The target is a ribosomal subunit interface protein from Planctomycetota.

Target sequence: MELHIQTRRVNLDEATRELVERRFMFALDQFDGFVMNVDVILEDVNGPRGGVDKHCRVLASLRGGKYVKIEDQDADLISVVNRAADRLSQVVARELDRKRDKKGAHSSGSFAEEQQPE

Starting Fv, with VH and VL each numbered sequentially: VH: EVQLVQSGPELKKPGASVKVSCKASGYTSPYLDTNWVRQAPGQGLEWMGWIDSEWAASTYADDFKGRFVFSLDTSVSTAYLQISSLKAEDTAVYYCERKDYYSNWGQGTLVTVSS VL: DIQVTQSPSSLSASVGDRVTITCITSTDVGSSLNWYQQKPGKVPKLLISGAKKLQPGVPSRFSGSGSGTDFTLTISSLQPEDVATYYCLQRLEFPYTFGQGTKVEIK

A model of the two together, with the target as the first chain:
């Protein structure tokens, strides 16, 4: 799994960047070999219209060519990251279950996701 | 303020093609992220899919895989929906929608397919 | 796919009545549910984002509640200009899914 974090009008010190990276890696650790790339954009939408100003946009590419997109916002950067990571994990879990069901095989204890070709 | 302005109504025969445009005006960001939504006459809203220039990615709802193609021209801040091999059941209003700070909708494009 | 079931499919109420519209999702969507208003012949308009966040310019008689799978749009005192069809949309995961709509009329 490759993880890329971009920022727009948000300055992350190294400790905060590492925290964000660790949060997403932790959320997706159980999906090794199924999630190929995760692109995260963190932005401060300093809205002249007011409102919540930290946005987190995530695009995860899955084995088999599907995408999962999460968008969330909050006044607090860490809160939006935590919630986006949790939501991403939930959606990826459901996509993995759907892929198992489409194969038509239900194998107790024989799951070998990382060995499936793209 | 960002506004989405769509192309005008289209009257087409079965088998023809149509290309609906959706231009973002007042838009200054280089990023173009567009959802397409269909509403058949007297029916509810139906999400067709999404396209994004930043990630060069798109996805289609199952019913719209095939004859429906999304595209973007970021140089003119315009999203396109092309429908080929038009059928009578393609008669609908087609909306573009983009989330920036807020949800913005185009005014809709009526496509009528009749012989 | 996440199924979204709206109820009722239509309702008729008097001016000043409290109106409640419900959406139930087949899967926990957290707060990732929006409410839209579509007046006859008009484009849809976002009323509520994130289940509860009233959009700028939307009258305060509109409110949203719920999280997870059960969501409610409330109009505290129905006005004539609120005659419309209302839709919820789950926006957690692709494909995004609308509820079937609730048509609100005045008696």
């Amino acid at each position: 799994m490759e993880l890329h974090i971009q920022t727009r009008r948000v300055n992350l010190d190294e400790a905060t960047r590492e925290l964000v990276e660790r949060r997403f890696m932790f959320a997706l650790d159980q999906f090794d070999g199924f999630v190929m790339n995760v692109d995260v954009i963190l932005e401060d939408v300093n809205g002249p219209r007011g409102g919540v100003d930290k946005h987190c946009r995530v695009l995860a590419s899955l084995r088999g060519g599907k995408y999962v997109k999460i968008e969330d916002q909050d006044a607090d950067l860490i809160s939006v990251v935590n919630r986006a990571a949790d939501r991403l994990s939930q959606v990826v879990a459901r996509e993995l279950d759907r892929k198992r069901d489409k194969k038509g095989a239900h194998s107790s204890g024989s799951f070998a996701e990382e060995q499936q070709p793209e | 303020e960002v506004q989405l302005v769509q192309s005008g109504p289209e009257l087409k025969k079965p088998g023809a093609s149509v290309k609906v445009s959706c231009k973002a005006s007042g838009y200054t960001s280089p990023y173009l992220d567009t959802n397409w939504v269909r509403q058949a006459p007297g029916q509810g809203l139906e999400w067709m899919g999404w396209i994004d220039s930043e990630w060069a990615a798109s996805t289609y709802a199952d019913d719209f895989k095939g004859r429906f193609v999304f595209s973007l021209d970021t140089s003119v801040s315009t999203a396109y929906l092309q429908i080929s091999s038009l059928k009578a059941e393609d008669t609908a209003v087609y909306y573009c929608e983009r989330k920036d700070y807020y949800s913005n909708w185009g005014q809709g494009t009526l496509v009528t397919v009749s012989s | 796919d996440i199924q979204v079931t709206q109820s009722p499919s239509s309702l008729s109420a008097s001016v000043g009545d409290r109106v409640t519209i419900t959406c139930i999702t087949s899967t926990d969507v957290g707060s990732s549910l929006n409410w839209y208003q579509q007046k006859p012949g008009k484009v849809p308009k976002l009323l509520i984002s994130g289940a509860k966040k009233l959009q700028p310019g939307v009258p305060s008689r509109f409110s949203g509640s719920g999280s997870g799978t059960d969501f409610t749009l409330t109009i505290s005192s129905l006005q004539p200009e609120d005659v419309a069809t209302y839709y919820c949309l789950q926006r957690l995961e692709f494909p995004y899914t609308f509820g079937q709509g609730t048509k609100v009329e005045i008696k």

All structures and binding outcomes here are computed predictions, not measurements.

## Candidate 1: VL R91S

Should VL R91S be adopted, the target is predicted to be held more tightly. Neither arginine nor serine makes a steady target contact from this CDR-L3 position, and VH D52 loses its salt bridge to target R57, so the contacts don't explain the gain. Removing a positive charge near an arginine-rich surface may help. This becomes the parent.

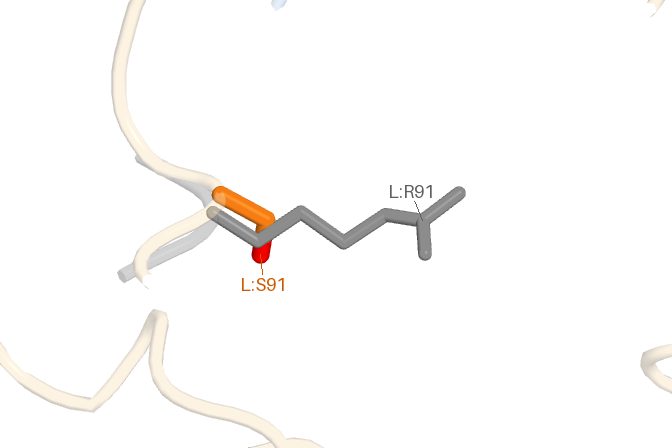
VL R91S, with the old side chain in gray and the new in orange; target residues, blue in these close-ups, are too distant to appear. Throughout, dashed lines are the polar contacts of just the one model drawn; a bond that most other predictions lack is treated as absent in the text.

## Candidate 2: VH P30R and VL K53T/F94E/Y96V

VH P30R with VL K53T/F94E/Y96V is likely, relative to the parent, very detrimental to binding. No reliable complex emerges. In the parent, VL F94 rests against target Y67 and K69, while VH P30, VL K53 and VL Y96 only graze target R8, Q73 and K69, respectively. Losing the F94 ring is a plausible cause, but it isn't isolated. The parent stays.

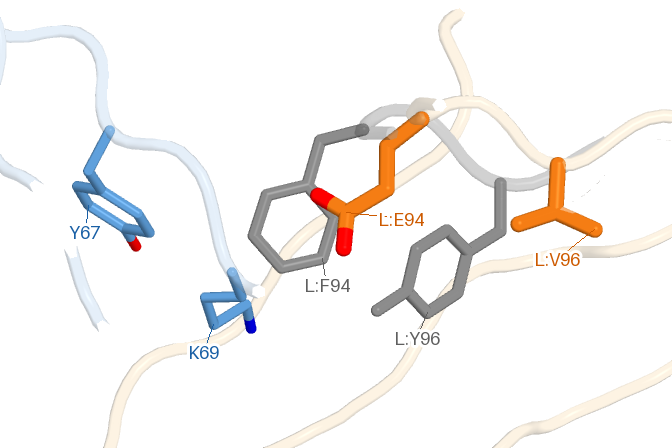
VL F94E/Y96V beside target Y67 and K69.

## Candidate 3: VH W55K/A56T/Y101W and VL D28Y

Predicted affinity for VH W55K/A56T/Y101W with VL D28Y: severely compromised. The placement is too uncertain to read new contacts. In the parent, VH W55 covers target D39, I41, R57 and L59, VH A56 brushes Y67, VH Y101 meets V45 and P48, and the VL D28 backbone hydrogen-bonds to Q90. Lysine seems a poor substitute for a broad ring beside target R57, though any of these changes could be responsible. None is kept.

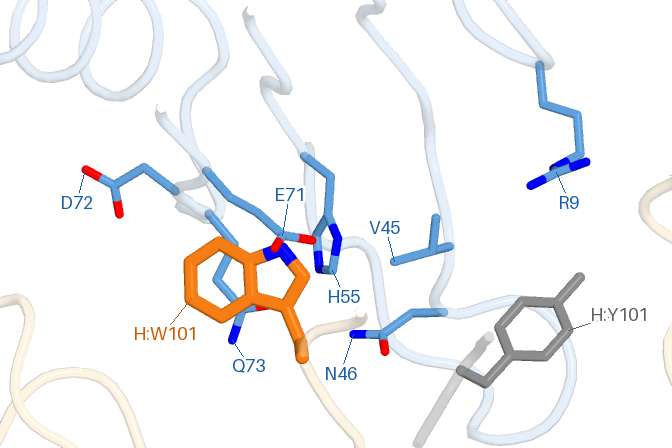
VH Y101W laid onto the parent's pose, near target V45, N46 and H55.

## Candidate 4: VL D28E

With VL D28E, modelled binding drops sharply. The parent's CDR-L1 backbone bonds to target Q90 here, whereas the variant has no dependable binding position. The charge is unchanged, so the extra length may disturb the loop or its fit against the target helix. D28 stays.

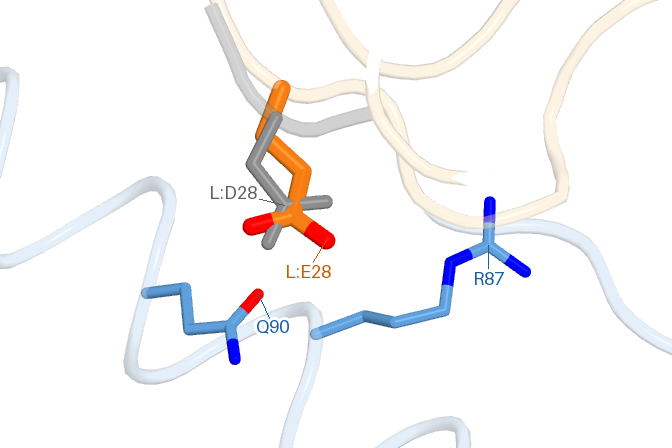
VL D28E near target R87 and Q90.

## Candidate 5: VL L92Q

Versus the parent, VL L92Q is predicted to bind better. Leucine only leans on target V91. Glutamine keeps that contact and adds hydrogen bonds to target R87 and Q90, so its amide appears to suit the polar surroundings. VL S32 also gains a bond to target R87, and the bridge from VH D52 to R57 returns. This is the new parent.

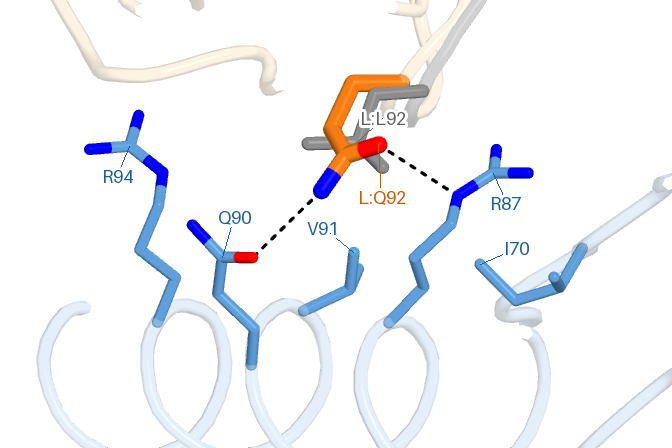
VL L92Q among target R87, Q90 and V91.

## Candidate 6: VH K99H

Should VH K99H be adopted, expect the target to be held more weakly. Both side chains only skim target E71, but the binder shifts position. Lysine may offer longer-range attraction to that glutamate or support CDR-H3; the direct contacts don't settle it. K99 stays.

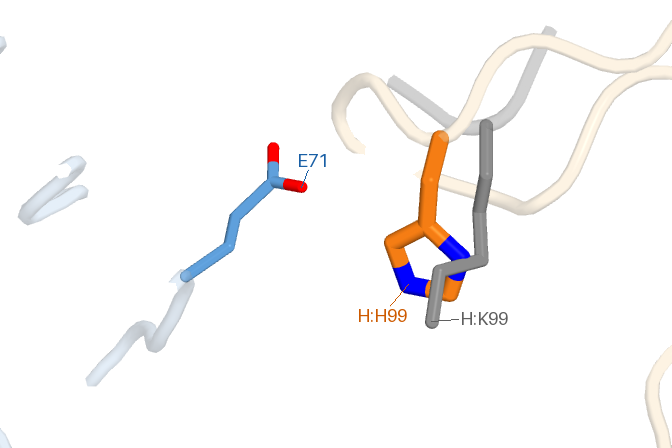
VH K99H near target E71.

## Candidate 7: VH D100N

VH D100N is likely neutral for binding relative to the parent. A glancing contact with target H55 gives way to equally faint ones with K69 and E71, and VH E54 gains a salt bridge to target R57. The charge at this position seems dispensable. The parent is unchanged.

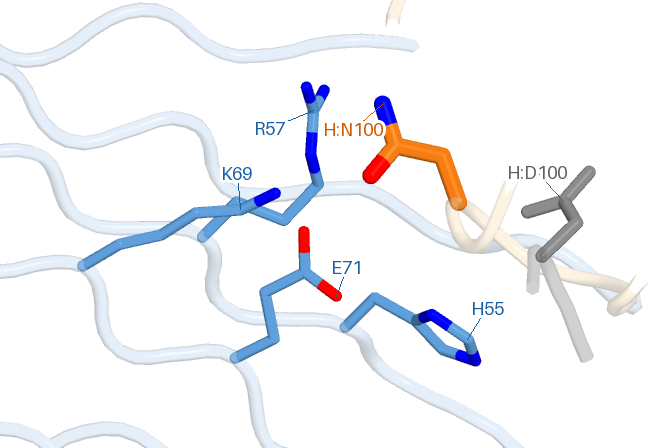
VH D100N near target H55, K69 and E71.

## Candidate 8: VH Y101L

Predicted affinity for VH Y101L: essentially unaltered. Tyrosine lies against target V45 and H55, and leucine keeps only V45. VL Q92 also loses its bonds to target R87 and Q90 without an evident penalty, a caution against leaning too hard on individual modelled bonds. The change is not kept.

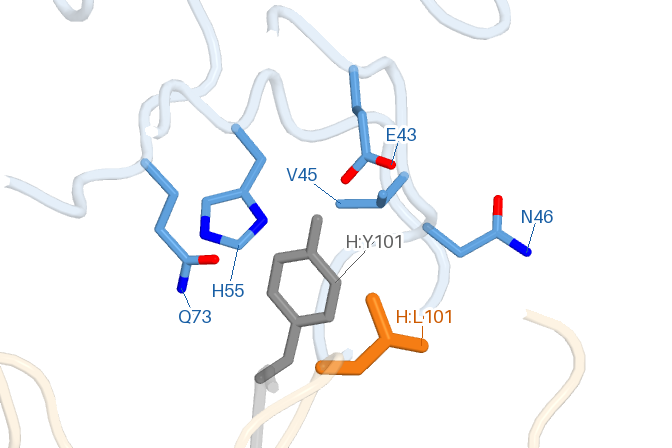
VH Y101L beside target V45 and H55.

## Candidate 9: VH Y101E

With VH Y101E, modelled binding holds about steady. Glutamate keeps target H55 and gives up V45. Elsewhere, VH Y102 leaves target P48 and VH E54 bridges to R57. Since both a hydrophobic and an acidic replacement are tolerated, this CDR-H3 site looks permissive. The parent stays.

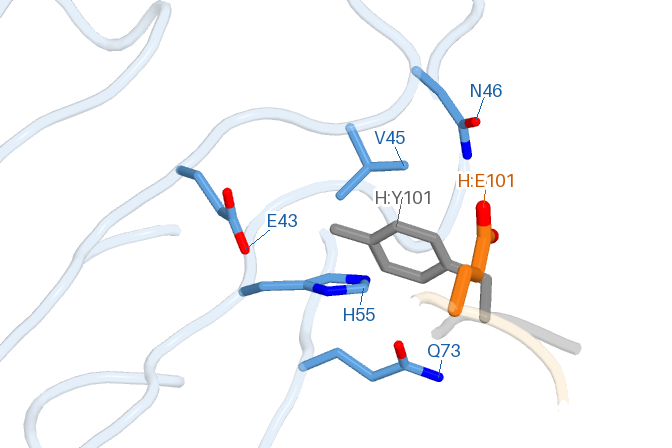
VH Y101E beside target V45 and H55.

## Candidate 10: VH W55F

Versus the parent, VH W55F is predicted to bind about equally well. Phenylalanine covers the same strand residues as tryptophan, target D39, I41, R57, V58 and L59, suggesting that a smaller aromatic face is enough. VH Y31 gains contact with target R8 and VH E54 with R57, while VL T27 loses its hydrogen bond to R94 and VL E93 its close packing there. W55 is retained.

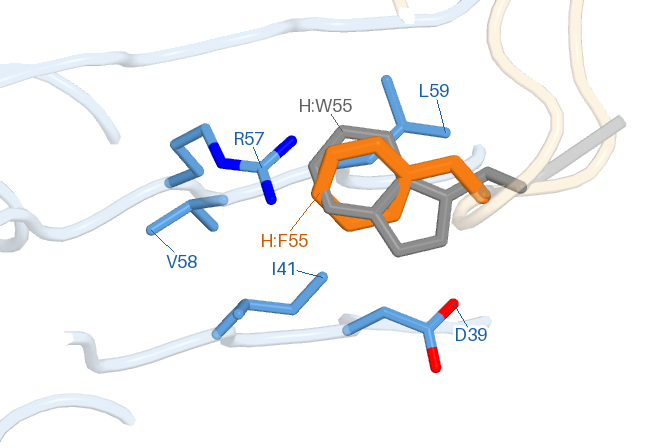
VH W55F against target D39, I41, R57, V58 and L59.

## Candidate 11: VH S29N/D33E/D100N and VL G30N

Should VH S29N/D33E/D100N and VL G30N be adopted, the target is expected to be held more tightly. VH D33 bridges to target K69, while the longer glutamate reaches both K69 and R57, though it still sits near the like-charged E71. VL N30 bonds to target Q90, where glycine had no steady contact. VH N29 and N100 only graze target R8 and E43, respectively.

Elsewhere, VH Y31, E54 and W55 gain contacts with target R8, R57 and K69, respectively. VH Y102 leaves target P48, and VL T27 and Q92 lose their bonds to R94 and Q90. D33E and G30N are plausible contributors, but neither is tested alone. The whole set enters the parent.

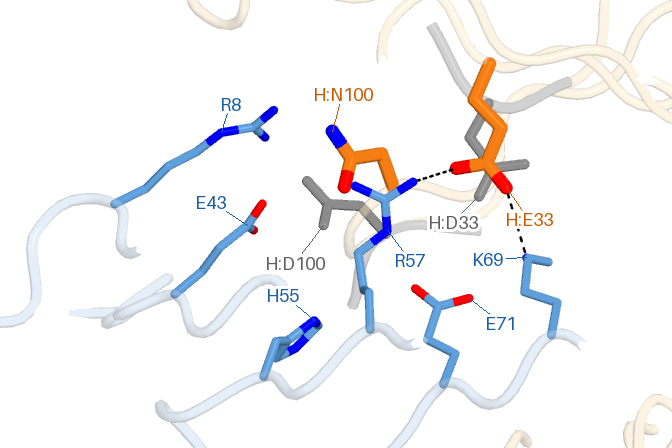
VH D33E/D100N near target E43, R57, K69 and E71.

## Candidate 12: VH D52L and VL D28G/S32T/S91G

VH D52L with VL D28G/S32T/S91G is likely detrimental to binding relative to the parent. VH L52 cannot form aspartate's salt bridge to target R57. VL G28 loses the hydrogen bonds to target Q90, and VL T32 loses the one to R87, which position 91 only brushes either way. VH E54 and W55 also give up some packing. The polar losses probably matter, but their shares can't be separated. The parent stays.

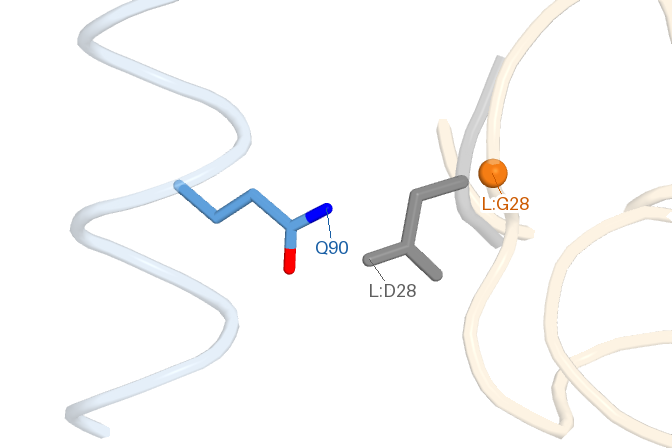
VL D28G beside target Q90.

## Candidate 13: VH Y101L on the updated parent

Predicted affinity for VH Y101L in this background: about unaltered. Tyrosine now hydrogen-bonds to target E43 and sits against E43, V45 and H55. Leucine merely skims V45, N46 and Q73, while VH Y102 regains target P48. Even these fuller tyrosine contacts appear replaceable. Y101 stays.

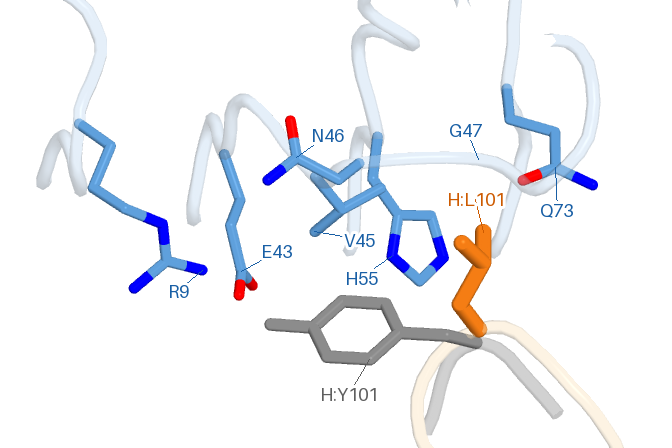
VH Y101L near target E43, V45 and H55.

## Candidate 14: VL F94Y

With VL F94Y, modelled binding drops steeply. Phenylalanine lies against target Y67 and K69, but tyrosine keeps only K69 and the binder moves. VH W50, A57 and Y101 lose target L59, Y67 and H55, respectively. A new salt bridge from VH D52 to target K69 and hydrogen bonds from VL T27 to R94 and the VL S91 backbone to R87 don't compensate. The site may favor a strictly nonpolar ring. F94 stays.

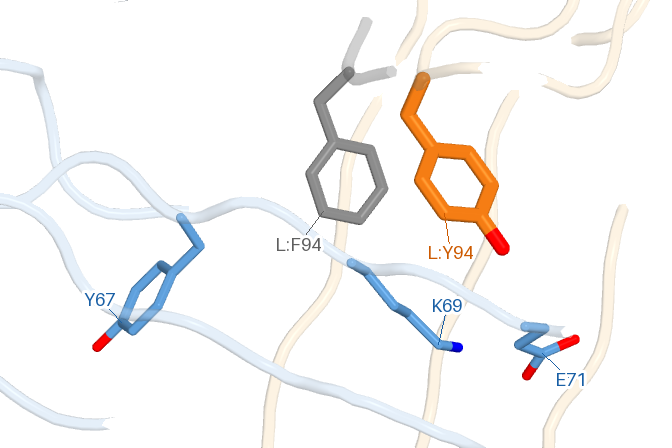
VL F94Y beside target Y67, K69 and E71.

## Candidate 15: VL K53T

Versus the parent, VL K53T is predicted to bind about as well. Lysine in CDR-L2 just reaches target Q73, and threonine makes no lasting contact. That suggests K53T was not the main problem in candidate 2. The parent stays.

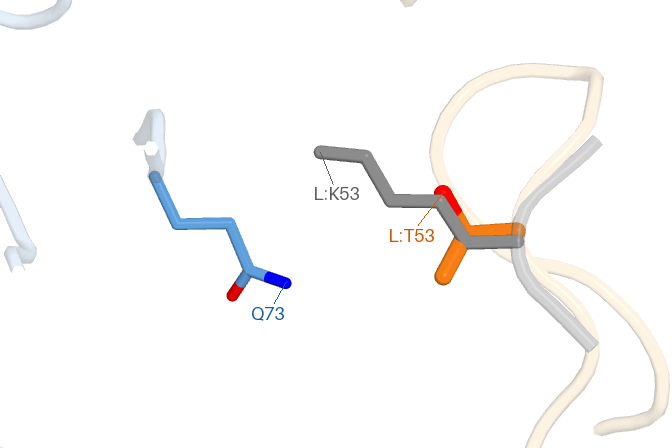
VL K53T near target Q73.

## What the predictions favor

The best design is candidate 11, carrying VH S29N/D33E/D100N and VL G30N/R91S/L92Q. It has a confidently modelled interface and is predicted to bind far better than the start.

Final sequence: VH: EVQLVQSGPELKKPGASVKVSCKASGYTNPYLETNWVRQAPGQGLEWMGWIDSEWAASTYADDFKGRFVFSLDTSVSTAYLQISSLKAEDTAVYYCERKNYYSNWGQGTLVTVSS VL: DIQVTQSPSSLSASVGDRVTITCITSTDVNSSLNWYQQKPGKVPKLLISGAKKLQPGVPSRFSGSGSGTDFTLTISSLQPEDVATYYCLQSQEFPYTFGQGTKVEIK

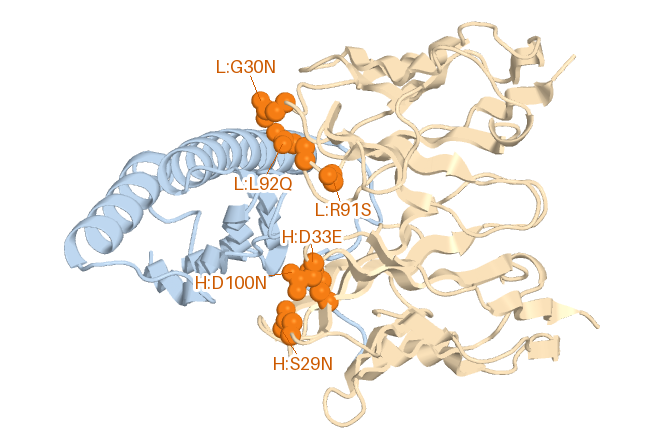
The final complex, with the target pale blue, the binder pale orange and changed side chains as orange spheres.

On the target's strands, the predictions favor acidic residues at VH 33, 52 and 54 facing R8, R57 and K69. They also favor an aromatic at VH 55, either tryptophan or phenylalanine, over target I41 and L59, with VH W50 alongside and VL F94 against Y67 and K69.

On the helix, they favor hydrogen-bonding residues at VL D28, N30, S32 and Q92 for target R87 and Q90, with VL E93 pairing with R94 and R98. Serine is preferred over arginine at VL 91.

VH 100, VH 101 and VL 53 tolerate the changes tested alone. The ones to avoid are VL D28E, VL F94Y and, less severely, VH K99H, all of which look conservative yet weaken predicted binding.